# An antibody Fv against a DUF6970 protein

The target is a DUF6970 domain-containing protein from Hymenobacter: MKRTLTLIMLGTLGLNACKKDEVTEDIPGCITQEVEAFTVNSTCKTTGLTTGASVKQYRFQNDLVYVFDEGSCQAGFSLVYNQKCEGIGSLGGFAGSTKINGESFSKAEFMRTIWQN

The starting Fv, with its heavy chain (HC) and light chain (LC) each numbered sequentially: VH: DVQLQESGPSLVKPSQTLSLTCSVTGDKITSKIWSWIRKFPGNRLEYMGFVFGNGDPIYNPSLKSRISITRDTSKNQYYLDLNSVTTEDTATYYCANFRLTYWGQGTLVTVSA VL: DIVLTQSPATLSVTPGNSVSLSCRASQSIYLNLHWYQQKSHESPRLLIKYASTLESGIPSRFSGSGSGTDFTLSINSVETEDFGMYFCQQSIDPLFTFGGGTKLEIK

Predicted complex (target, then binder):
């Protein structure tokens, strides 16, 4: 399993936040903990035919949220967390859920990928 | 480590409301998703529903208008209310986290006249 | 609704022998299948997650296999502490469902 580098030595150049430090410094610690647990359990890897598991940051309803997606291999649902590390809903699954807090998640603005398998 | 403990009455009369409390230690209930499950006599398990960290619940459709899952973040507790019970609601009730890796010890609730 | 059908309902085995327990889903759930053990007077305990991943602290004599609709829990060289109920559970939707269980008992 490949994952984002560990915390400290992610190629920092001086004081800049390299990949590990950037992710850790800009991301709430409890989200980082959830990402670590998620990667241990993630089996879907990106291939030519599939998009692997991922954690992505979005701006939604004037807040930053995090979508934990198990990837297209699983056809499952994604859990969505806010900056306070509260679960606020789910997307996808057989129910085909598209709304978080009563609003379509299609209105969310993608910000960046936190982790990609 | 996260620990969960169910509490409430062991006997409820038909037509009454079954009310249970799950006390959570080792984590804030707002940071996770929390579930209620029951096991009937005969060992059938039923996932009753869950509550997101923001307090929004999702219920098993088979229980739809009878079930309520709520929480009190100041007490770090979440609750099950099951209305209009019958003897068919006799079961062992468990609280658990969403992924079902942490379970309470379970509490047997008997519905009987 | 995703229905999970476990077979057999009861499985009798002499300790030391190996067994396999079946769980079949009413439609494909990919790898979203988990196995639990429940001994008398205990809460369920997660054994296998995502069809084949062994949960930390679970003995290696337990293993899981399968994908889609057909899943198997295998116990190599059953020990006396293994007797009890075994349940499968799907997680392809947030409202999980369980199989009816298999009782593993001493022959």
């Amino acid at each position: 399993m490949k994952r984002t580098l560990t915390l400290i030595m992610l190629g920092t150049l001086g004081l800049n936040a390299c990949k590990k430090d950037e992710v850790t410094e800009d991301i709430p610690g409890c989200i980082t903990q959830e990402v670590e647990a998620f990667t241990v359990n993630s089996t879907c890897k990106t291939t030519g035919l599939t998009t692997g598991a991922s954690v992505k940051q979005y701006r939604f309803q004037n807040d930053l949220v995090y979508v934990f997606d198990e990837g297209s291999c699983q056809a499952g649902f994604s859990l969505v967390y806010n900056q306070k590390c509260e679960g606020i809903g789910s997307l996808g699954g057989f129910a085909g859920s598209t709304k978080i807090n009563g609003e379509s998640f299609s209105k969310a603005e993608f910000m960046r990928t936190i982790w990609q398998n | 480590d996260v620990q969960l403990q169910e509490s409430g009455p062991s006997l409820v009369k038909p037509s009454q409301t079954l009310s249970l409390t799950c006390s959570v230690t080792g984590d804030k209930i707002t940071s996770k998703i929390w579930s209620w499950i029951r096991k009937f006599p005969g060992n059938r398990l039923e996932y009753m529903g869950f509550v997101f960290g923001n307090g929004d619940p999702i219920y098993n459709p088979s229980l739809k208008s009878r079930i309520s899952i709520t929480r009190d973040t100041s007490k770090n507790q979440y609750y099950l209310d099951l209305n209009s019970v019958t003897t068919e609601d006799t079961a062992t009730y468990y609280c658990a986290n969403f992924r079902l890796t942490y379970w309470g010890q379970g509490t047997l609730v008997t519905v009987s006249a | 609704d995703i229905v999970l059908t476990q077979s057999p309902a009861t499985l009798s085995v002499t300790p030391g022998n190996s067994v396999s327990l079946s769980c079949r889903a009413s439609q494909s759930i990919y790898l979203n299948l988990h196995w639990y053990q429940q001994k008398s007077h205990e809460s369920p305990r997660l054994l296998i997650k995502y069809a084949s991943t062994l949960e930390s602290g679970i003995p290696s004599r337990f293993s899981g296999s399968g994908s889609g609709t057909d899943f198997t829990l295998s116990i190599n060289s059953v020990e006396t502490e293994d007797f009890g109920m075994y349940f499968c559970q799907q997680s392809i939707d947030p409202l999980f469902t369980f199989g009816g269980g298999t009782k593993l008992e001493i022959k």

Nothing here is measured experimentally; all structures and binding effects are computational predictions.

## The light-chain loops and heavy-chain aromatics

Should LC Y30->A/Y50->R be made, recognition of the target is predicted to deteriorate sharply. In the parent sequence, meaning the best design so far, LC Y30 in CDR-L1 rests against target Q74 and A75, while LC Y50 in CDR-L2 packs against and hydrogen-bonds to target E70. The variant cannot be placed reliably. Arginine could pair with the glutamate, but perhaps cannot make up for the lost rings.

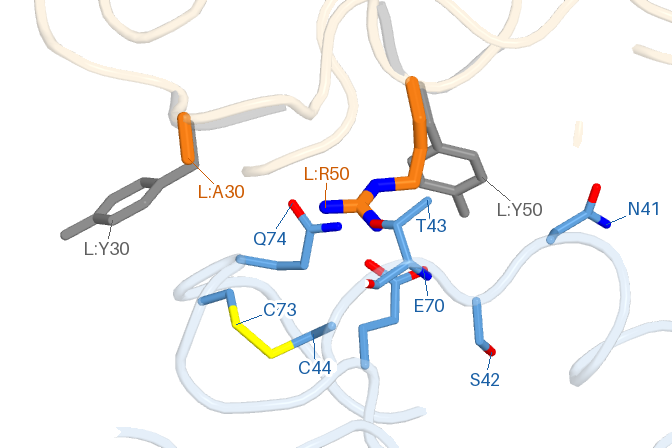
LC Y30->A/Y50->R laid onto the parent's pose near target E70, C73 and Q74, with old side chains gray, new ones orange and target residues blue. Each close-up shows one of several predicted models, with close polar atoms joined by dashes; a bond that most other predictions lack is treated as absent in the text.

Under the LC L31->S/I92->L variant, interaction with the target is expected to be strongly disfavoured. LC L31 only grazes target Q74, whereas LC I92 in CDR-L3 lies against target F94. No dependable binding geometry emerges, so the contacts cannot explain why such modest mutations cost so much.

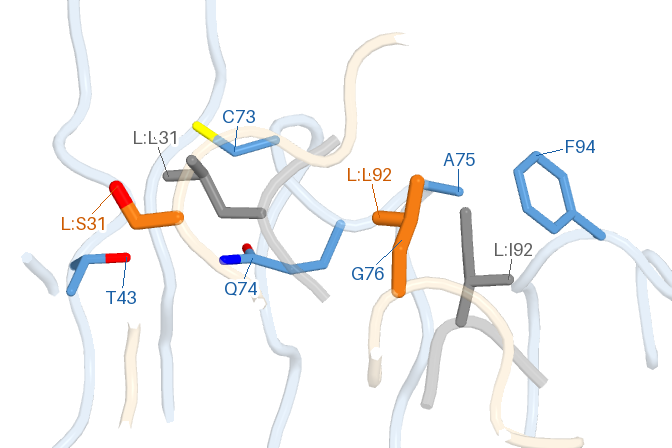
LC L31->S/I92->L beside target Q74, A75 and F94.

The next change is HC F52->W/F98->T, and its predicted effect is a looser hold on the target. HC F52 in CDR-H2 covers target G87, I88 and G89; the wider tryptophan reaches target L79 and S90 but leaves I88. HC F98 in CDR-H3 packs against target F77 and L79, while threonine merely brushes L79. Losing that hydrophobic packing plausibly outweighs anything tryptophan adds.

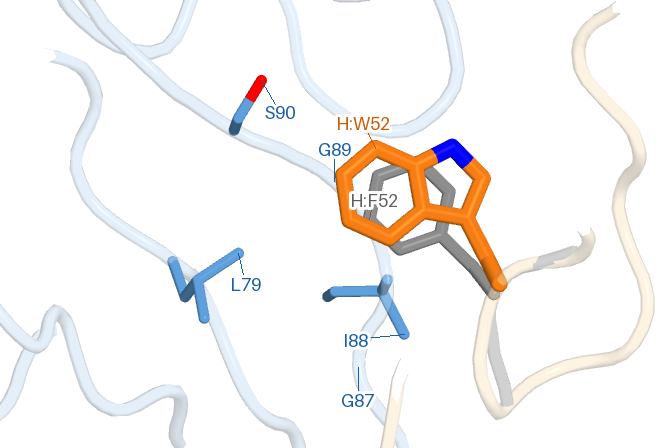
HC F52->W with target L79 and G87 to S90.

Computed binding under LC Y30->G/L31->S is severely impaired. These CDR-L1 mutations remove the ring lying on target Q74 and A75 and shorten its neighbour near Q74. The new contacts are uncertain, but glycine may both give up packing and make the loop too flexible.

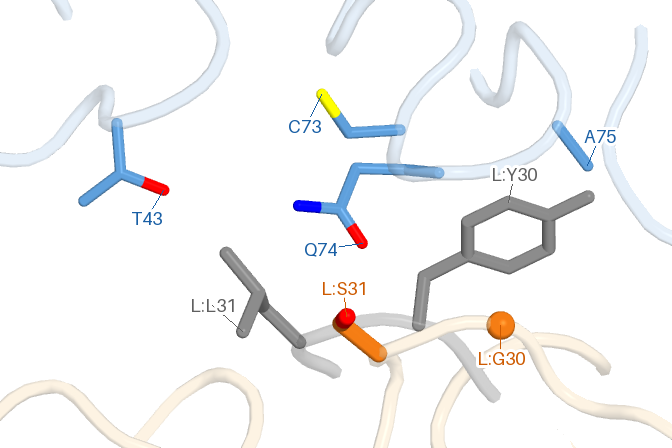
LC Y30->G/L31->S near target C73, Q74 and A75.

## Around CDR-H2 and CDR-H3

Introduced into the parent sequence, HC T30->L/N54->W produces a large predicted loss in binding. HC T30 in CDR-H1 skims target C85 to G87. HC N54 in CDR-H2 forms a backbone-to-backbone hydrogen bond with target G87 and leans on I88. The variant has no trustworthy placement; added bulk may keep the backbones apart.

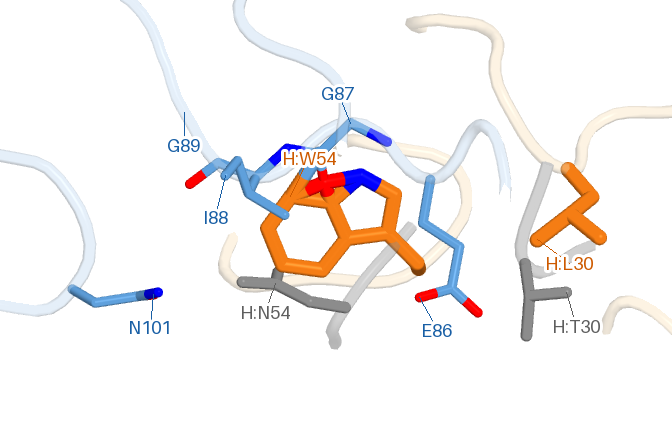
HC T30->L/N54->W near target E86, G87, I88 and N101.

Should HC F52->H/F98->Y be made, modelled recognition deteriorates greatly. The parent's phenylalanines cover target G87 to G89 and the nonpolar pair F77 and L79, respectively. Both replacements are more polar and may be costlier to bury, although the modelled complex is too uncertain to show their contacts.

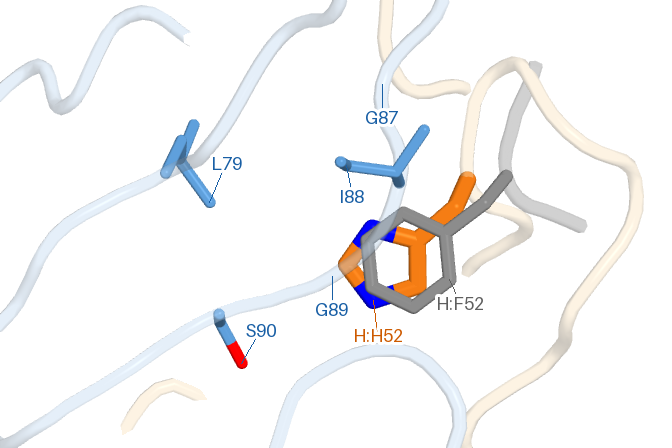
HC F52->H beside target L79 and G87 to S90.

Under the HC F98->I/LC P94->N variant, interaction is predicted to be heavily disfavoured. HC F98 and LC P94, in CDR-L3, both press on target F77. No reliable arrangement is found for the variant, but a smaller hydrocarbon and a polar amide probably make poorer surroundings for that ring.

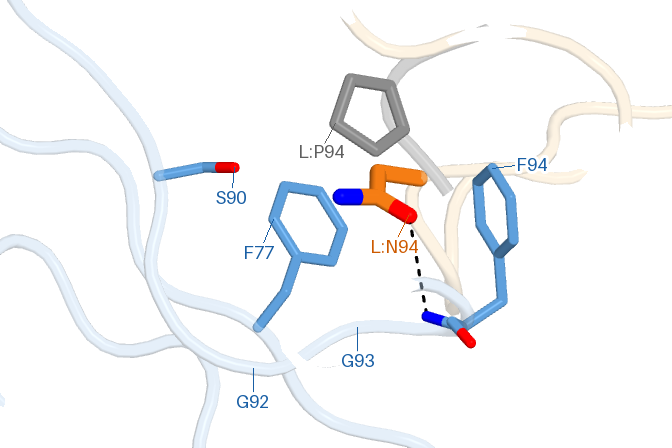
LC P94->N near target F77, S90 and F94.

With the change HC G53->S/F98->Y, the expected hold on the target is much looser. In CDR-H2, serine keeps glycine's backbone bond to target G87, adds another hydrogen bond to that backbone, and packs against E86 and G87. HC Y98 still meets target F77 and L79. The contacts do not explain the loss. Loop strain or a buried hydroxyl might, and a richer set of contacts need not mean a better design.

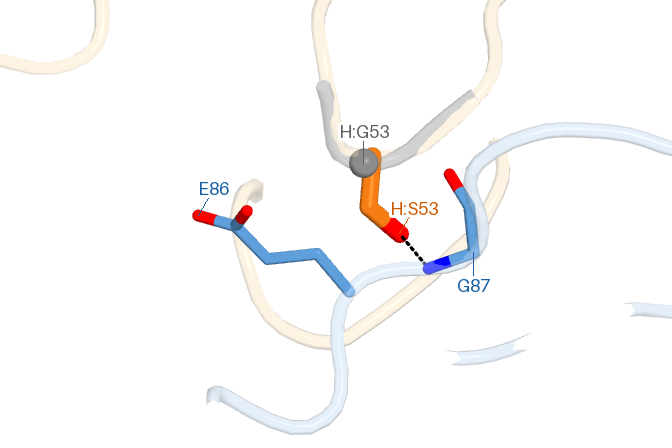
HC G53->S beside target E86 and G87.

Predicted binding under HC F52->T/LC Y30->L is greatly impaired. The rings over target G87 to G89 and over Q74 and A75 both disappear, and the variant's position is unresolved. Branched side chains may substitute poorly for flat ones here. The starting Fv is still the parent sequence.

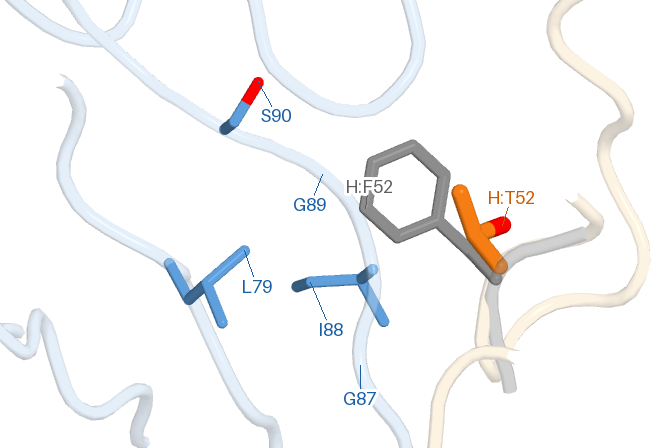
HC F52->T laid onto the parent's pose near target L79 and G87 to S90.

## CDR-L3 and the neighbouring surface

Introduced into the parent sequence, LC I92->Y/P94->I produces a predicted gain in binding. Where LC I92 packs only against target F94, tyrosine also spreads over A75 and G76, whose small size lets a ring approach closely. LC I94 keeps proline's contact with target F77 and remains nonpolar. Broader packing is a likely reason, though neither mutation is tested alone. Both are carried forward.

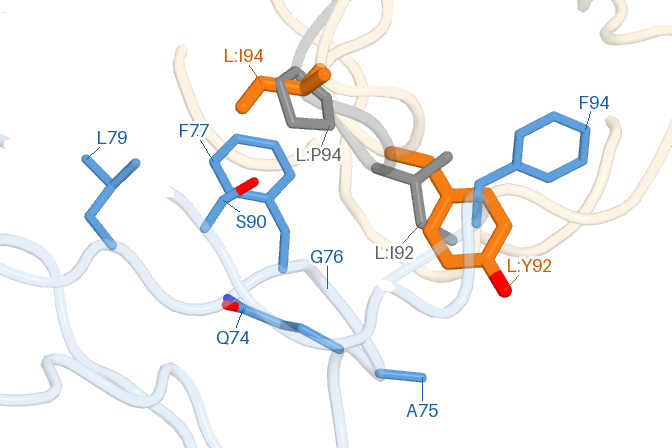
LC I92->Y/P94->I with target A75, G76, F77 and F94.

Should HC F52->Y/LC L31->T be made, recognition is expected to continue essentially unaltered. HC Y52 retains contact with target G87 and G89, picks up I88, and hydrogen-bonds to S90. LC T31 stays marginal, brushing target C73 as well as Q74. The new bond may only repay the cost of taking the hydroxyl out of water. The parent sequence stays as it is.

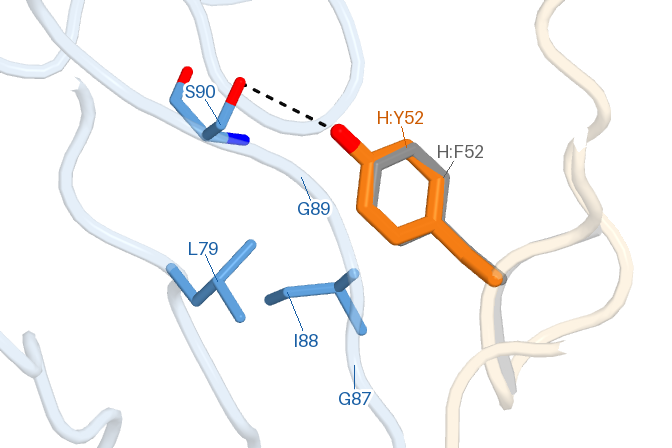
HC F52->Y beside target G87, I88, G89 and S90.

Under the LC D93->N/I94->L variant, the computed interaction is disfavoured. LC D93 packs against target F94, but asparagine makes only glancing contact there, while leucine preserves the packing with target F77. Elsewhere, LC Y30 shifts from target Q74 to C73, LC Y92 gains Q74, and HC K32 loses its salt bridge to target E34. Even conservative mutations seem able to disturb distant contacts.

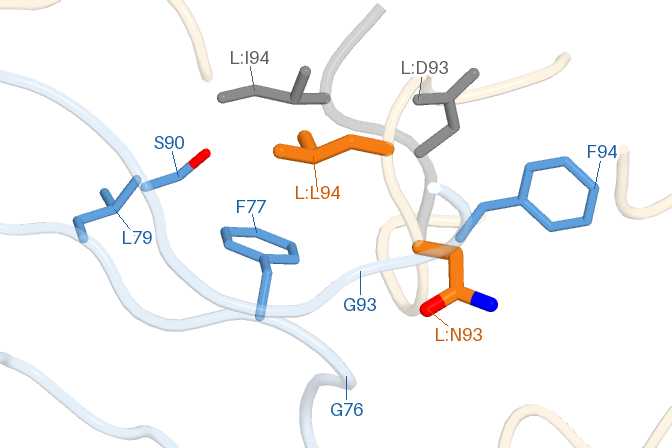
LC D93->N/I94->L near target G76, F77, G93 and F94.

For the change HC N54->S/LC Y92->I, the modelled hold is looser. HC S54 keeps the backbone bond to target G87 and the contact with I88, and adds a hydrogen bond to the G87 backbone. Restoring isoleucine at LC 92 reduces packing against target A75, G76 and F94 to light touches, and framework LC K49 stops packing against target N41. This supports a role for the tyrosine without isolating it.

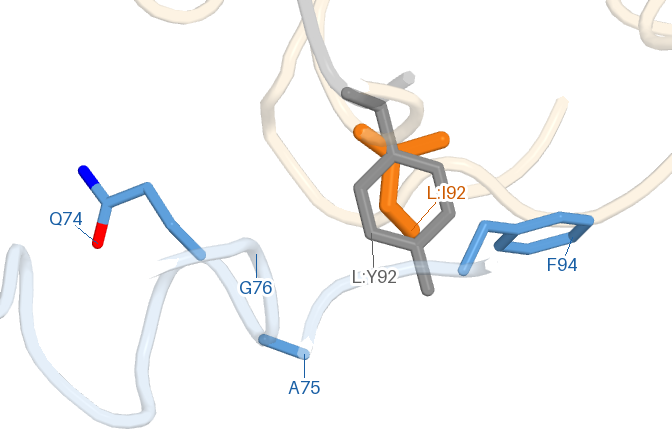
LC Y92->I beside target A75, G76 and F94.

Binding under LC D93->A/F96->H is predicted to be impaired. Alanine gives up target F94 and only grazes F77, while histidine loses the phenylalanine's packing against F77 and finds no lasting partner. HC R99 also leaves target F77, LC K49 loses its packing with N41, and LC Y50 its hydrogen bond to E70, although LC Y30 gains target C73. Uncovering the target's aromatic rings probably contributes to the loss.

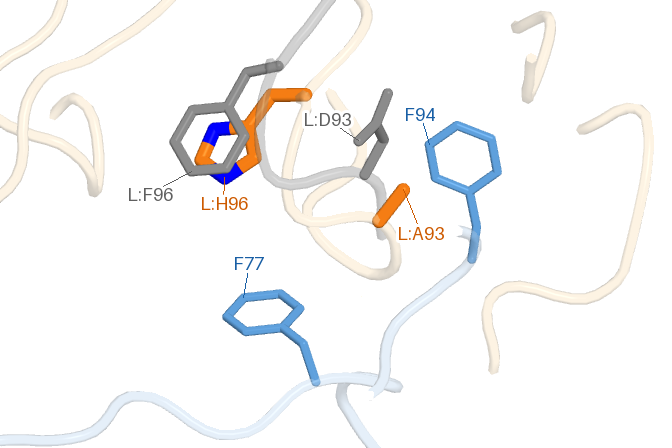
LC D93->A/F96->H with target F77 and F94.

## CDR-H1 and the rim of the site

Introduced into the parent sequence, HC S31->T/I33->L/F52->Y/LC L31->T produces a computed gain in binding. In CDR-H1, HC T31 packs against target C85, which serine only skims, and HC L33 keeps isoleucine's contact with target L79. HC Y52 again adds target I88 and a hydrogen bond to S90, and LC T31 remains peripheral. LC N32 gains packing with target Q74 as LC K49 loses it with N41.

Because HC F52->Y/LC L31->T is about neutral on its own, the CDR-H1 pair appears to make the difference, independently or together with those mutations. Threonine's extra methyl group may fill space beside the cysteine. All four mutations enter the parent sequence.

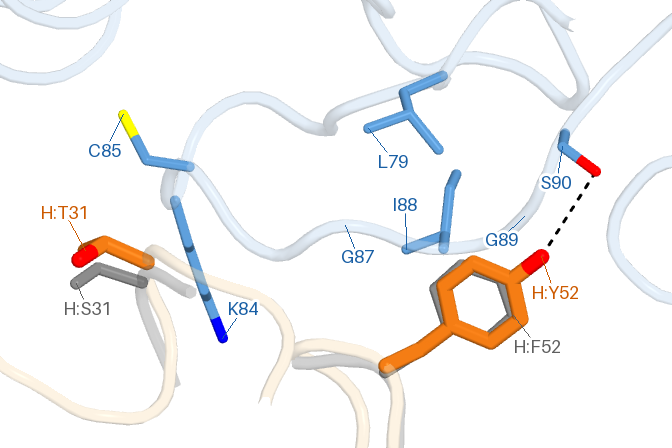
HC S31->T/F52->Y near target L79, C85 and G87 to S90.

Should HC K28->S/I58->V be made, recognition is predicted to improve. Neither HC 28 in CDR-H1 nor HC 58 in CDR-H2 touches the target consistently, before or after, so the contacts offer no explanation. An indirect effect on loop shape is possible. Both mutations are carried forward.

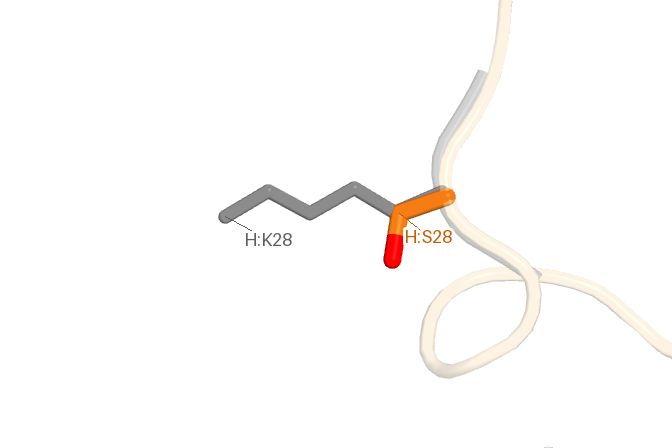
HC K28->S, with no target residue near enough to draw.

Under the HC T30->Y/K32->R/LC Y50->R/S91->M variant, interaction is expected to be strongly disfavoured. HC Y30 loses threonine's faint contact with target C85 to G87. HC R32 settles against target C85, abandoning lysine's salt bridge with E34. LC R50 forms a salt bridge with target E70 but lacks tyrosine's packing against E70 and Q74, and LC M91, like serine, hardly reaches target F77. A new charge pair apparently does not offset the other changes.

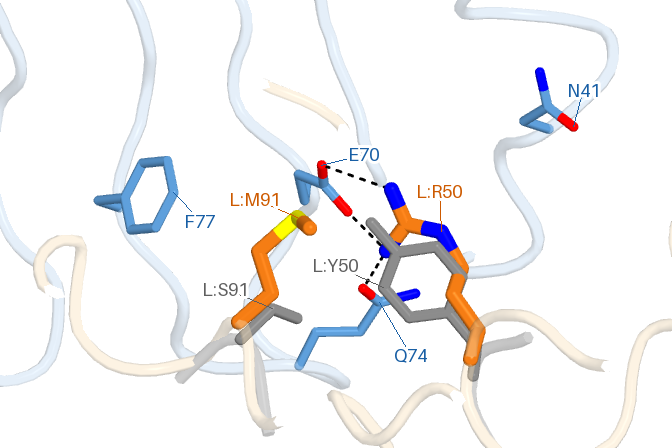
LC Y50->R/S91->M near target N41, E70, Q74 and F77.

With the change HC T31->Q/Y52->H/LC K49->R/Y92->W, the predicted hold is far looser. HC Q31 still meets target C85, and LC R49 keeps the hydrogen bond to target N41. HC H52 stays on target G87 and G89 but loses I88 and the hydrogen bonding to S90. LC W92 gains target Q74 and a backbone bond to G76, yet leaves F94. LC I2 and Q27 also leave target F94 as LC I94 reaches it, and LC Y30 moves from target Q74 to C73. Poorer coverage of the target's strand and of its F94 may both matter.

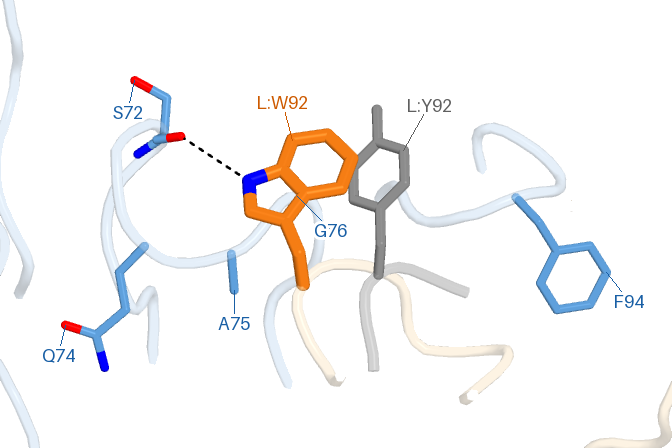
LC Y92->W beside target Q74, A75, G76 and F94.

## The interface as a whole

The best design overall carries HC K28->S/S31->T/I33->L/F52->Y/I58->V and LC L31->T/I92->Y/P94->I, and its predicted binding is far better than that of the starting Fv.

Its sequence is: VH: DVQLQESGPSLVKPSQTLSLTCSVTGDSITTKLWSWIRKFPGNRLEYMGFVYGNGDPVYNPSLKSRISITRDTSKNQYYLDLNSVTTEDTATYYCANFRLTYWGQGTLVTVSA VL: DIVLTQSPATLSVTPGNSVSLSCRASQSIYTNLHWYQQKSHESPRLLIKYASTLESGIPSRFSGSGSGTDFTLSINSVETEDFGMYFCQQSYDILFTFGGGTKLEIK

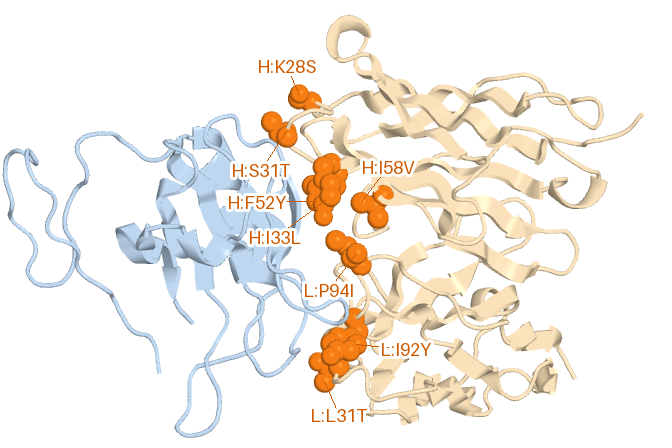
The whole final complex, with the target pale blue, the binder pale orange and side chains that differ from the start as orange spheres.

The predictions favour nonpolar cover for target F77 and L79. Phenylalanines at HC 98 and LC 96 and isoleucine at LC 94 surround target F77. HC F98 also meets target L79, as does HC L33, which reaches target Y81 in the final model. Tyrosines at LC 30 and LC 92 suit the target loop from Q74 to G76, and LC Y92 joins LC I2, Q27 and D93 around target F94.

Along target G87 to S90, the predictions favour phenylalanine or tyrosine at HC 52, with HC G53 and N54 pairing with the target backbone and HC T31 resting on nearby target C85. Polar partners complete the site: HC K32 for target E34, HC R99 and LC Y50 for target E70, LC N32 for the backbone of target Q74, and LC K49 for target N41.

The predictions disfavour designs that replace the contacting rings with small, branched or charged residues or with histidine, and those with tryptophan at HC 52, HC 54 or LC 92. Even close substitutes, such as tyrosine at HC 98 or arginine at HC 32, appear only in poorer designs. Since every design combines mutations, these preferences for single positions remain inferences.